Client: The surface this minibinder covers on aminoglycoside 6-adenylyltransferase is made mostly of loops and strands.

The target sequence is: MNKTELLLQRLDEIGQSLKDSKQALALLALGSCGTERERLDQYSDLDFFVIVKDGYKQTYIQDLTWLSKLEPIAFHYQNTVDGHKVLFEDDVFCEFAVFEAHELVNIPFAEGKIIWKEVGFDETICQPQRLPSKENRDREWLLGEISCNLYLGLGRYQRGEKLAAYDFIQNRSVKLWTELISLETTSKSNFIDVFNTNRRFEEGYPKEAKQLPHFLQGYERISESAQALLEYLDKHYSLNPFIKEKIRNLL

The starting binder is: MSDFGFDDDQLEVAFAFFREFFGDDYDADDDDELYEVFLDLMRGAARGTLEDSRIRIPFFQLKHYFN

Here is the predicted structure of the unmutated complex.
Amino acid sequence: MNKTELLLQRLDEIGQSLKDSKQALALLALGSCGTERERLDQYSDLDFFVIVKDGYKQTYIQDLTWLSKLEPIAFHYQNTVDGHKVLFEDDVFCEFAVFEAHELVNIPFAEGKIIWKEVGFDETICQPQRLPSKENRDREWLLGEISCNLYLGLGRYQRGEKLAAYDFIQNRSVKLWTELISLETTSKSNFIDVFNTNRRFEEGYPKEAKQLPHFLQGYERISESAQALLEYLDKHYSLNPFIKEKIRNLL
Amino acid sequence: MSDFGFDDDQLEVAFAFFREFFGDDYDADDDDELYEVFLDLMRGAARGTLEDSRIRIPFFQLKHYFN
Repeated sequence: MNKTELLLQRLDEIGQSLKDSKQALALLALGSCGTERERLDQYSDLDFFVIVKDGYKQTYIQDLTWLSKLEPIAFHYQNTVDGHKVLFEDDVFCEFAVFEAHELVNIPFAEGKIIWKEVGFDETICQPQRLPSKENRDREWLLGEISCNLYLGLGRYQRGEKLAAYDFIQNRSVKLWTELISLETTSKSNFIDVFNTNRRFEEGYPKEAKQLPHFLQGYERISESAQALLEYLDKHYSLNPFIKEKIRNLL
Repeated sequence: MSDFGFDDDQLEVAFAFFREFFGDDYDADDDDELYEVFLDLMRGAARGTLEDSRIRIPFFQLKHYFN
């Protein structure tokens, strides 16, 4: 059985265990095991909500037998007041939360896939009032933000704040650059993530991805990484000449 | 990126949901003040210490929706 089949089988087993426990009402899978099954692969984990009868939340949080009877738990800890992160001994990883039905009133959305529910459970709780959306950024906005992050990041670098500079230059600026590429280039991948343009970037933009080693040279080469990104932008776009010169003066 | 792992675009989307569904529940004079309340609530949700499940549930959903 491959890992994706194991993940889905475990999710169904959890659903059956919850049904047998009598006090659960529904199992709602999120993420790649929910409505985004096209993204499911051997590196995926299980993210889910357990909906339980009022008064029974702590029963499922304080005793994980409903999970451990399916497969021994190698590691777990309660990471929130609502639930745990769990690694099963067979390498299935999950994060879950337990909620009582009354807690779900007036929730903005509950996008997920019902794996199991009690007869009569209100399915509309899993239909969003609206989906999250991201406003489109245009080329000029993205170039401006990258330019400002390079400028501010290099200022921090000159002050000796190398970790903060790393964040501005090799994290924030590069993510904005992947967004700029995604705006102006047709992806070669079927898996487009509007909120995380860095996800599967190498698959979608293999030509552009060849630049990444130049922009991501590591902690010891922060200014060199900024220079590489600035040179790329200067070559392919018309940058404001004043901020370009200010960035260069900080290199 | 925030203390709890949302980038600027994700924060904007999350704040839009917070303001729409919960903004009237908080005594803030303008959107800037409400945004600071929002950030404090999200930090609490991320650390698992926030008492209000009406905020914790959307935070958990958004965290997984953005990933």

How do they fit together?

Consultant: The binder's third helix lies against a largely nonpolar patch that includes target L30, F49, F99 and I107. Its first helix runs along the target loops carrying P108, F109 and P132, with salt bridges to R130, K134 and R137. All structures and binding effects here are inferred by computation, not observed.

Client: One design combines E12L, F60R, Q61D and K63I. Binder E12 pairs with target R137, and K63 with target E95. F60 rests against the target strands around F49, while Q61 hydrogen-bonds to the backbone of target F109.

Consultant: It is inferior by the score, and no reliable pose emerges. Losing two salt bridges while putting charges against a nonpolar patch is a plausible cause, though the four substitutions cannot be separated. The starting binder stays.

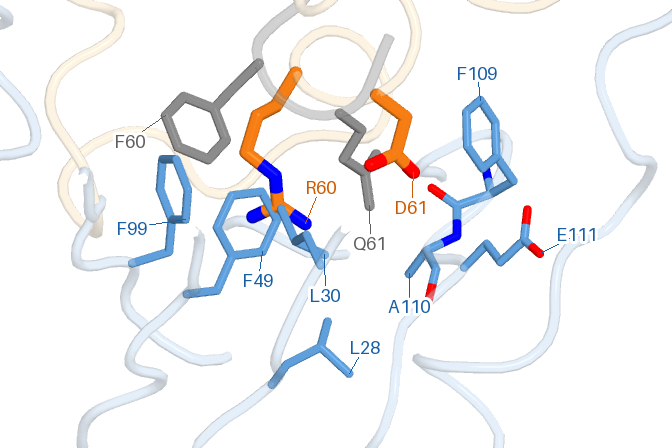
F60R and Q61D overlaid on the earlier pose near target L30, F49 and F109, with old side chains gray, new ones orange and target residues blue. The close-ups each come from a single predicted structure, whose polar contacts are dashed; some don't hold up in repeat predictions, and the text doesn't count them.

Client: What about Q61F alone? Besides its hydrogen bond, the glutamine touches target F49, F109 and A110.

Consultant: The score is essentially unchanged, so it is not kept. The ring additionally reaches target L28, L30 and I107 but cannot make the hydrogen bond. Those effects may cancel.

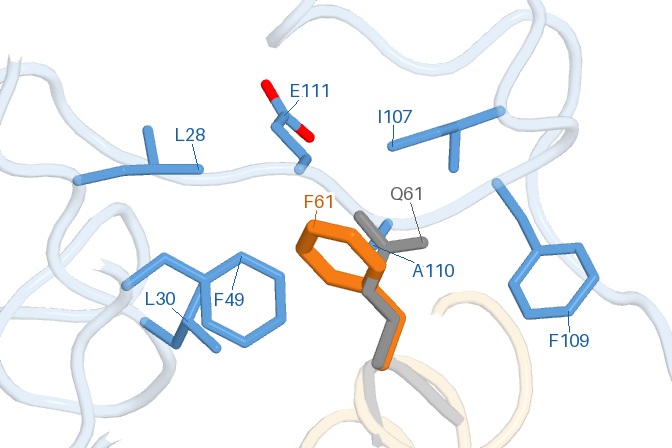
Q61F with target L28, L30, F49, I107, F109 and A110.

Client: And P58Y, in the third helix, where the proline touches only target I107?

Consultant: This is expected to help, and it becomes the best design so far. The tyrosine lies against target P108 and F109, and binder Y65 gains a hydrogen bond to the backbone of target P132. The ring probably covers the loop better, and removing a proline may also steady the helix.

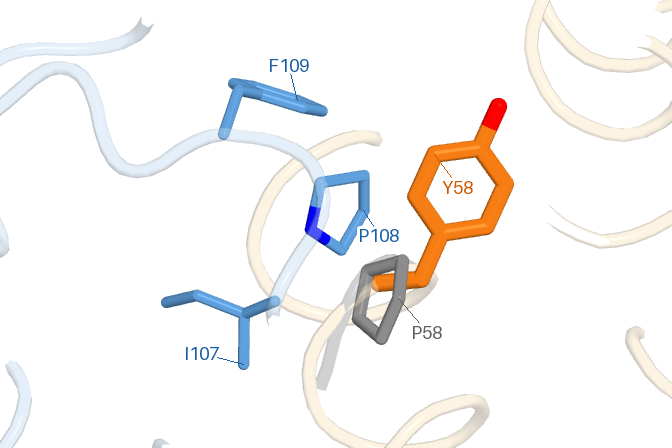
P58Y with target I107, P108 and F109.

Client: Suppose we add F21A, R56Y, Q61L and L62D. Binder F21 covers target N106 through P108, R56 pairs with target D82 and E103, and Q61 and L62 both meet target F109.

Consultant: That set is expected to hurt badly and is dropped. With no dependable pose, I can only infer that some combination of the lost ring, lost polar bonds and a carboxylate beside target F109 is responsible.

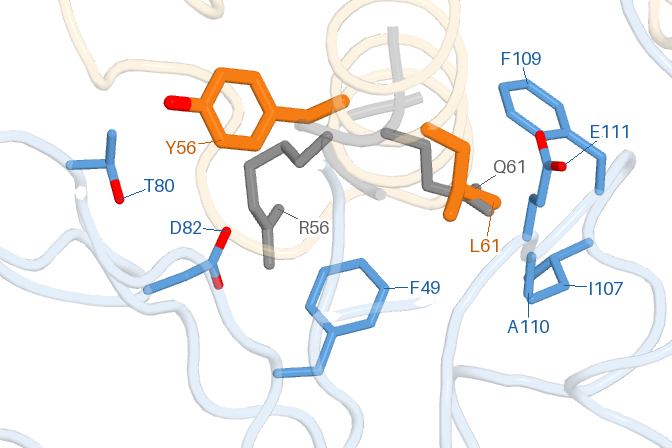
R56Y and Q61L overlaid on the earlier pose near target F49, D82 and F109.

Client: How about F21Y, I57A and Q61F? Binder F21 and Q61 sit as before, and I57 contacts target F49, F99, E103 and I107.

Consultant: It comes out level with the best design so far, which stays. Y21 retains target I107 and P108, A57 touches only target F99, and F61 meets target F109, A110 and P132. The larger residue at 61 might offset the smaller one at 57.

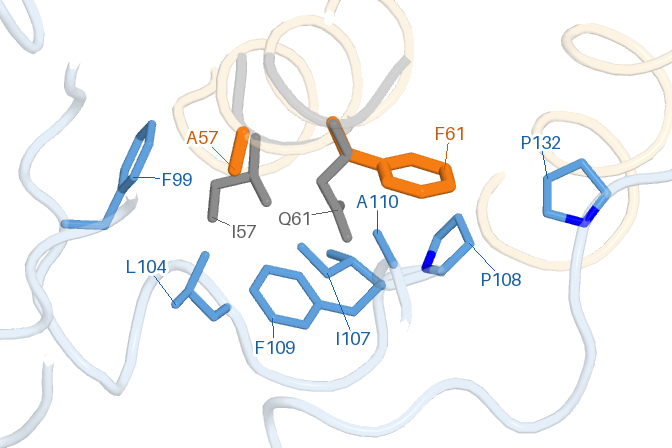
Q61F and I57A with target F99, F109, A110 and P132.

Client: Take F17P, F21R, F60E and L62R. Binder F17 spans target P108, F109 and R130 through P132. F21 shares that P108 contact, F60 lies on the strands, and L62 touches target F109.

Consultant: By the score this is far inferior, with no trustworthy pose, so it is discarded. Three nonpolar contact residues become charged and a proline enters the first helix. Any of these could disrupt the interface.

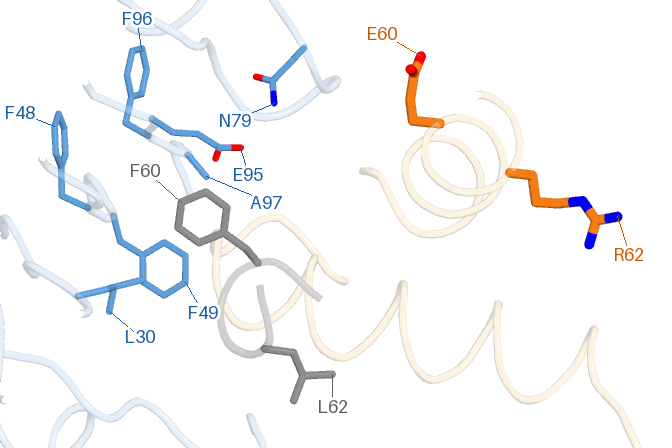
F60E and L62R overlaid on the earlier pose near target L30, F49, E95 and A97.

Client: What does E20A do? That glutamate in the first helix forms a salt bridge with target R130.

Consultant: It is expected to hurt, so E20 stays. Alanine makes no lasting contact, and binder F17 also loses touch with target R130. The charge pair probably holds the arginine against the helix.

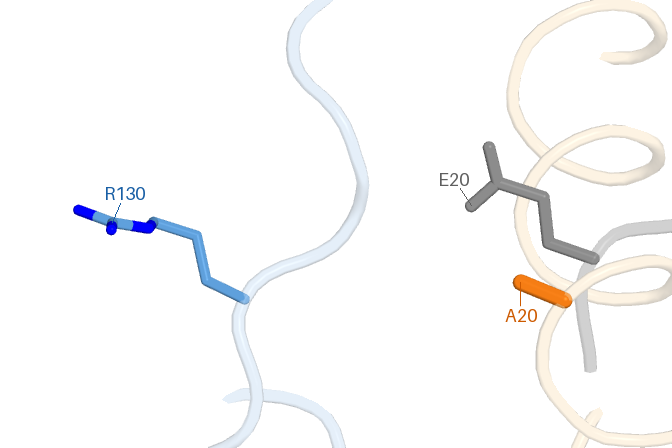
E20A with target R130.

Client: Now F22W with I57A and Q61F. Binder F22 touches just target P108, I57 sits among target F49, F99 and I107, and Q61 bonds to the target's F109 backbone.

Consultant: This design is superior by the score, and all three carry forward. W22 hydrogen-bonds to the backbone of target N106 and lies along N106 through P108. A57 touches target F49 and F99, while F61 meets target L30, F49 and A110. Tryptophan offers both a broad face and a hydrogen-bond donor, which may suit this loop, but no design tests F22W alone.

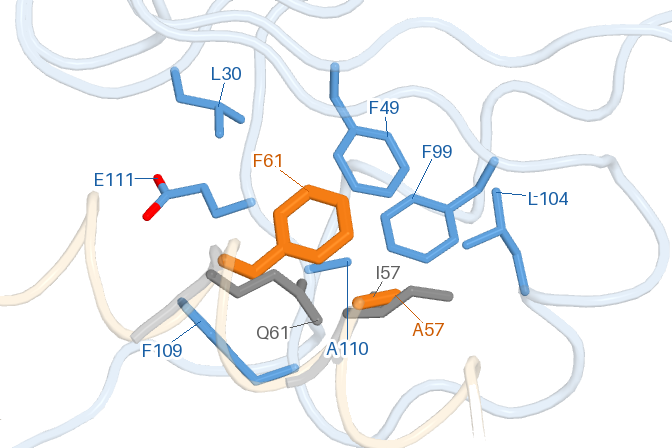
Q61F and I57A with target L30, F49, F99 and A110.

Client: And R54F? The binder's arginine only grazes target E103, V105 and I107.

Consultant: Expect it to hurt; the arginine is retained. The phenylalanine reaches target N106, but binder W22 and Y58 both lose target I107. The ring may unsettle their packing, and it also removes a positive charge near target E103.

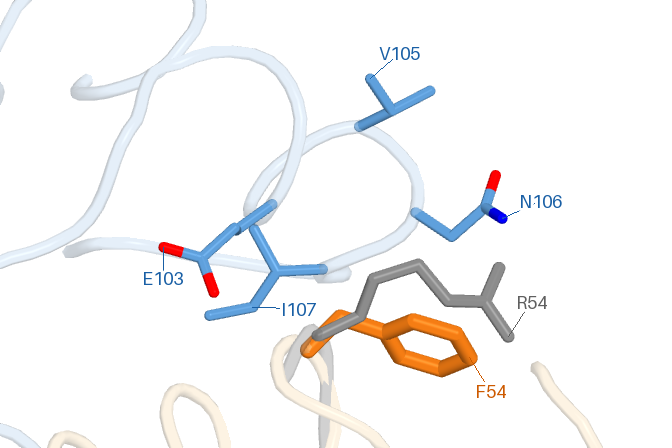
R54F with target E103, V105, N106 and I107.

Client: Consider A16D, F21Y, L50E and F59Y. Of these binder residues, only F21 has a steady contact, with target P108.

Consultant: Together they are expected to help, giving a new best design so far. D16 joins E20 in pairing with target R130, Y21 stays on target P108, and binder F61 extends to target L28 and I107. E50 and Y59 make no stable contact. The added salt bridge is an attractive explanation, but its share is unknown.

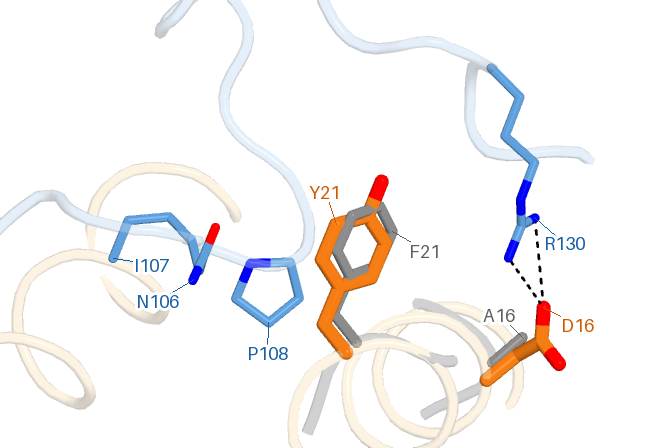
F21Y and A16D with target P108 and R130.

Client: What of F61W? The phenylalanine now nestles among target L28, L30, F49, I107 and A110.

Consultant: Tryptophan is inferior by the score, so F61 remains. It gains target F109 but gives up L28, L30 and I107, while binder Y58 loses target I107 and F109. The larger ring probably fits this pocket less well and disturbs its neighbor.

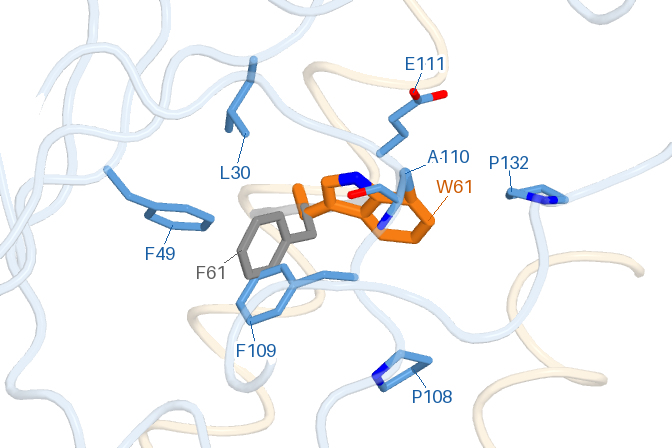
F61W with target L30, F49, F109 and A110.

Client: Then D7P, in the loop before the first helix, where the aspartate pairs with target K175?

Consultant: That is expected to hurt and is not adopted. Proline merely brushes target K175, F195 and N196, and binder D9 loses its salt bridge to target R137. This basic edge of the site seems to prefer an acidic partner.

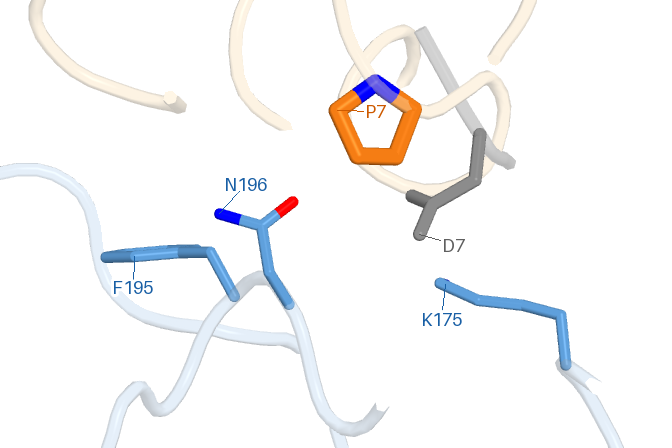
D7P near target K175, F195 and N196, with the old binder overlaid on the new pose.

Client: How do F17D, F60N and Y65W fare? Binder F17 bridges the target's P108 and P132 loops, F60 touches target F49 and A97, and Y65 touches target F109, E111 and P132.

Consultant: They are far inferior by the score and are left behind. No pose is reliable enough to read contacts from. Polar residues at 17 and 60 plausibly strip away nonpolar packing, though the bulkier W65 could also contribute.

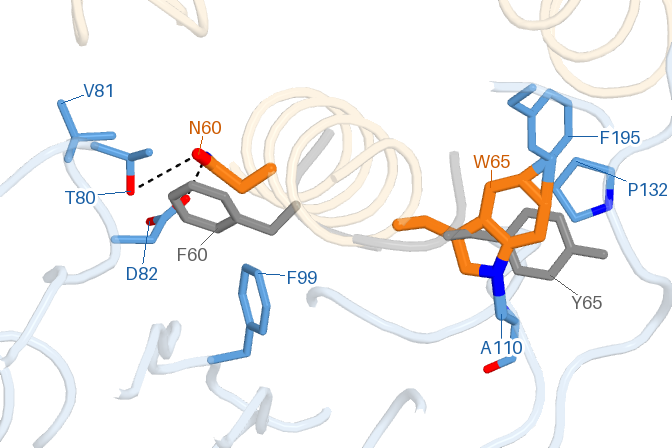
F60N and Y65W with target V81, F99, A110 and P132.

Client: What about D7S, F17W, W22F and F61M? Binder D7 pairs with target K175, F17 bridges those two loops, W22 bonds to target N106, and F61 occupies the pocket by target L28 and L30.

Consultant: The combination is expected to hurt, so the best design so far stands. S7 loses the salt bridge, W17 loses target F109, F22 keeps only target P108, and M61 touches only target F109 and A110. Each gives something up, so the cost may be shared.

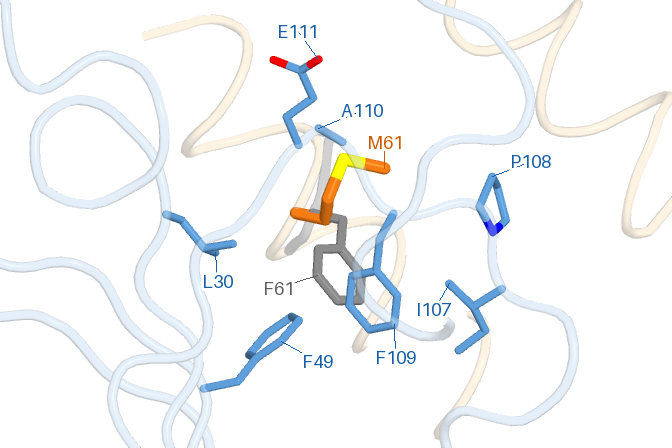
F61M with target L30, F49, F109 and A110.

Client: And F60L, where the ring lies on target F49 and A97?

Consultant: Leucine is superior by the score and is kept. It holds target F49 and trades A97 for F99. Binder R54 gains target I107, although H64 loses its hydrogen bonds to target D47 and E95. A smaller nonpolar side chain may settle more easily against the strands, but the contacts do not fully explain the gain.

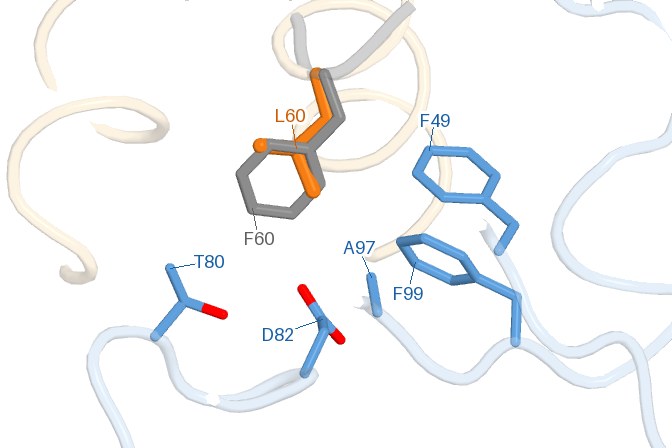
F60L with target F49, A97 and F99.

Client: Which design is best overall?

Consultant: That one. It carries A16D, F21Y, F22W, L50E, I57A, P58Y, F59Y, F60L and Q61F, is far superior to the start by the score, and has a confidently predicted interface.

Its sequence is: MSDFGFDDDQLEVAFDFFREYWGDDYDADDDDELYEVFLDLMRGAARGTEEDSRIRAYYLFLKHYFN

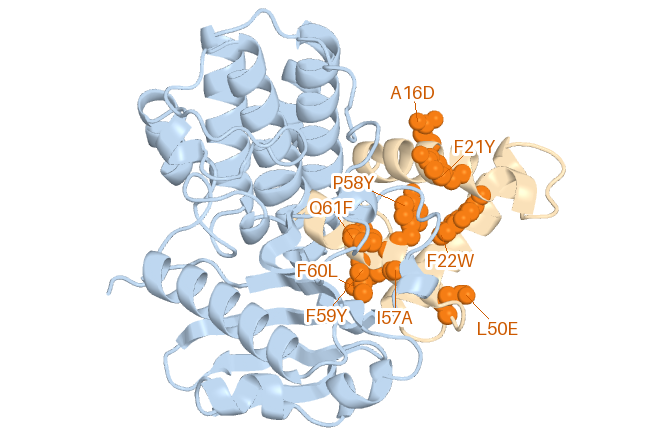
The final complex, with the target pale blue, the binder pale orange and side chains that differ from the start as orange spheres.

Client: So what does this target want from a binder?

Consultant: The predictions favor a nonpolar center with carefully sized side chains. Against the target strands, they prefer leucine to phenylalanine at binder position 60. At 61 they prefer phenylalanine to tryptophan, although it only matches glutamine when introduced alone. Along the target loop from N106 to F109, they favor tyrosine at 58, and the best design also places F17, Y21 and W22 there.

At the rim, they favor acidic binder residues facing the target's basic ones: D7 for K175, and E20, perhaps helped by D16, for R130. They also prefer arginine to phenylalanine at 54.

Avoid removing the salt bridges at binder positions 7 and 20. Be wary, too, of charged or small polar residues at 17, 60 and 62. Every design with those lacks a reliable pose, though each carries other substitutions as well.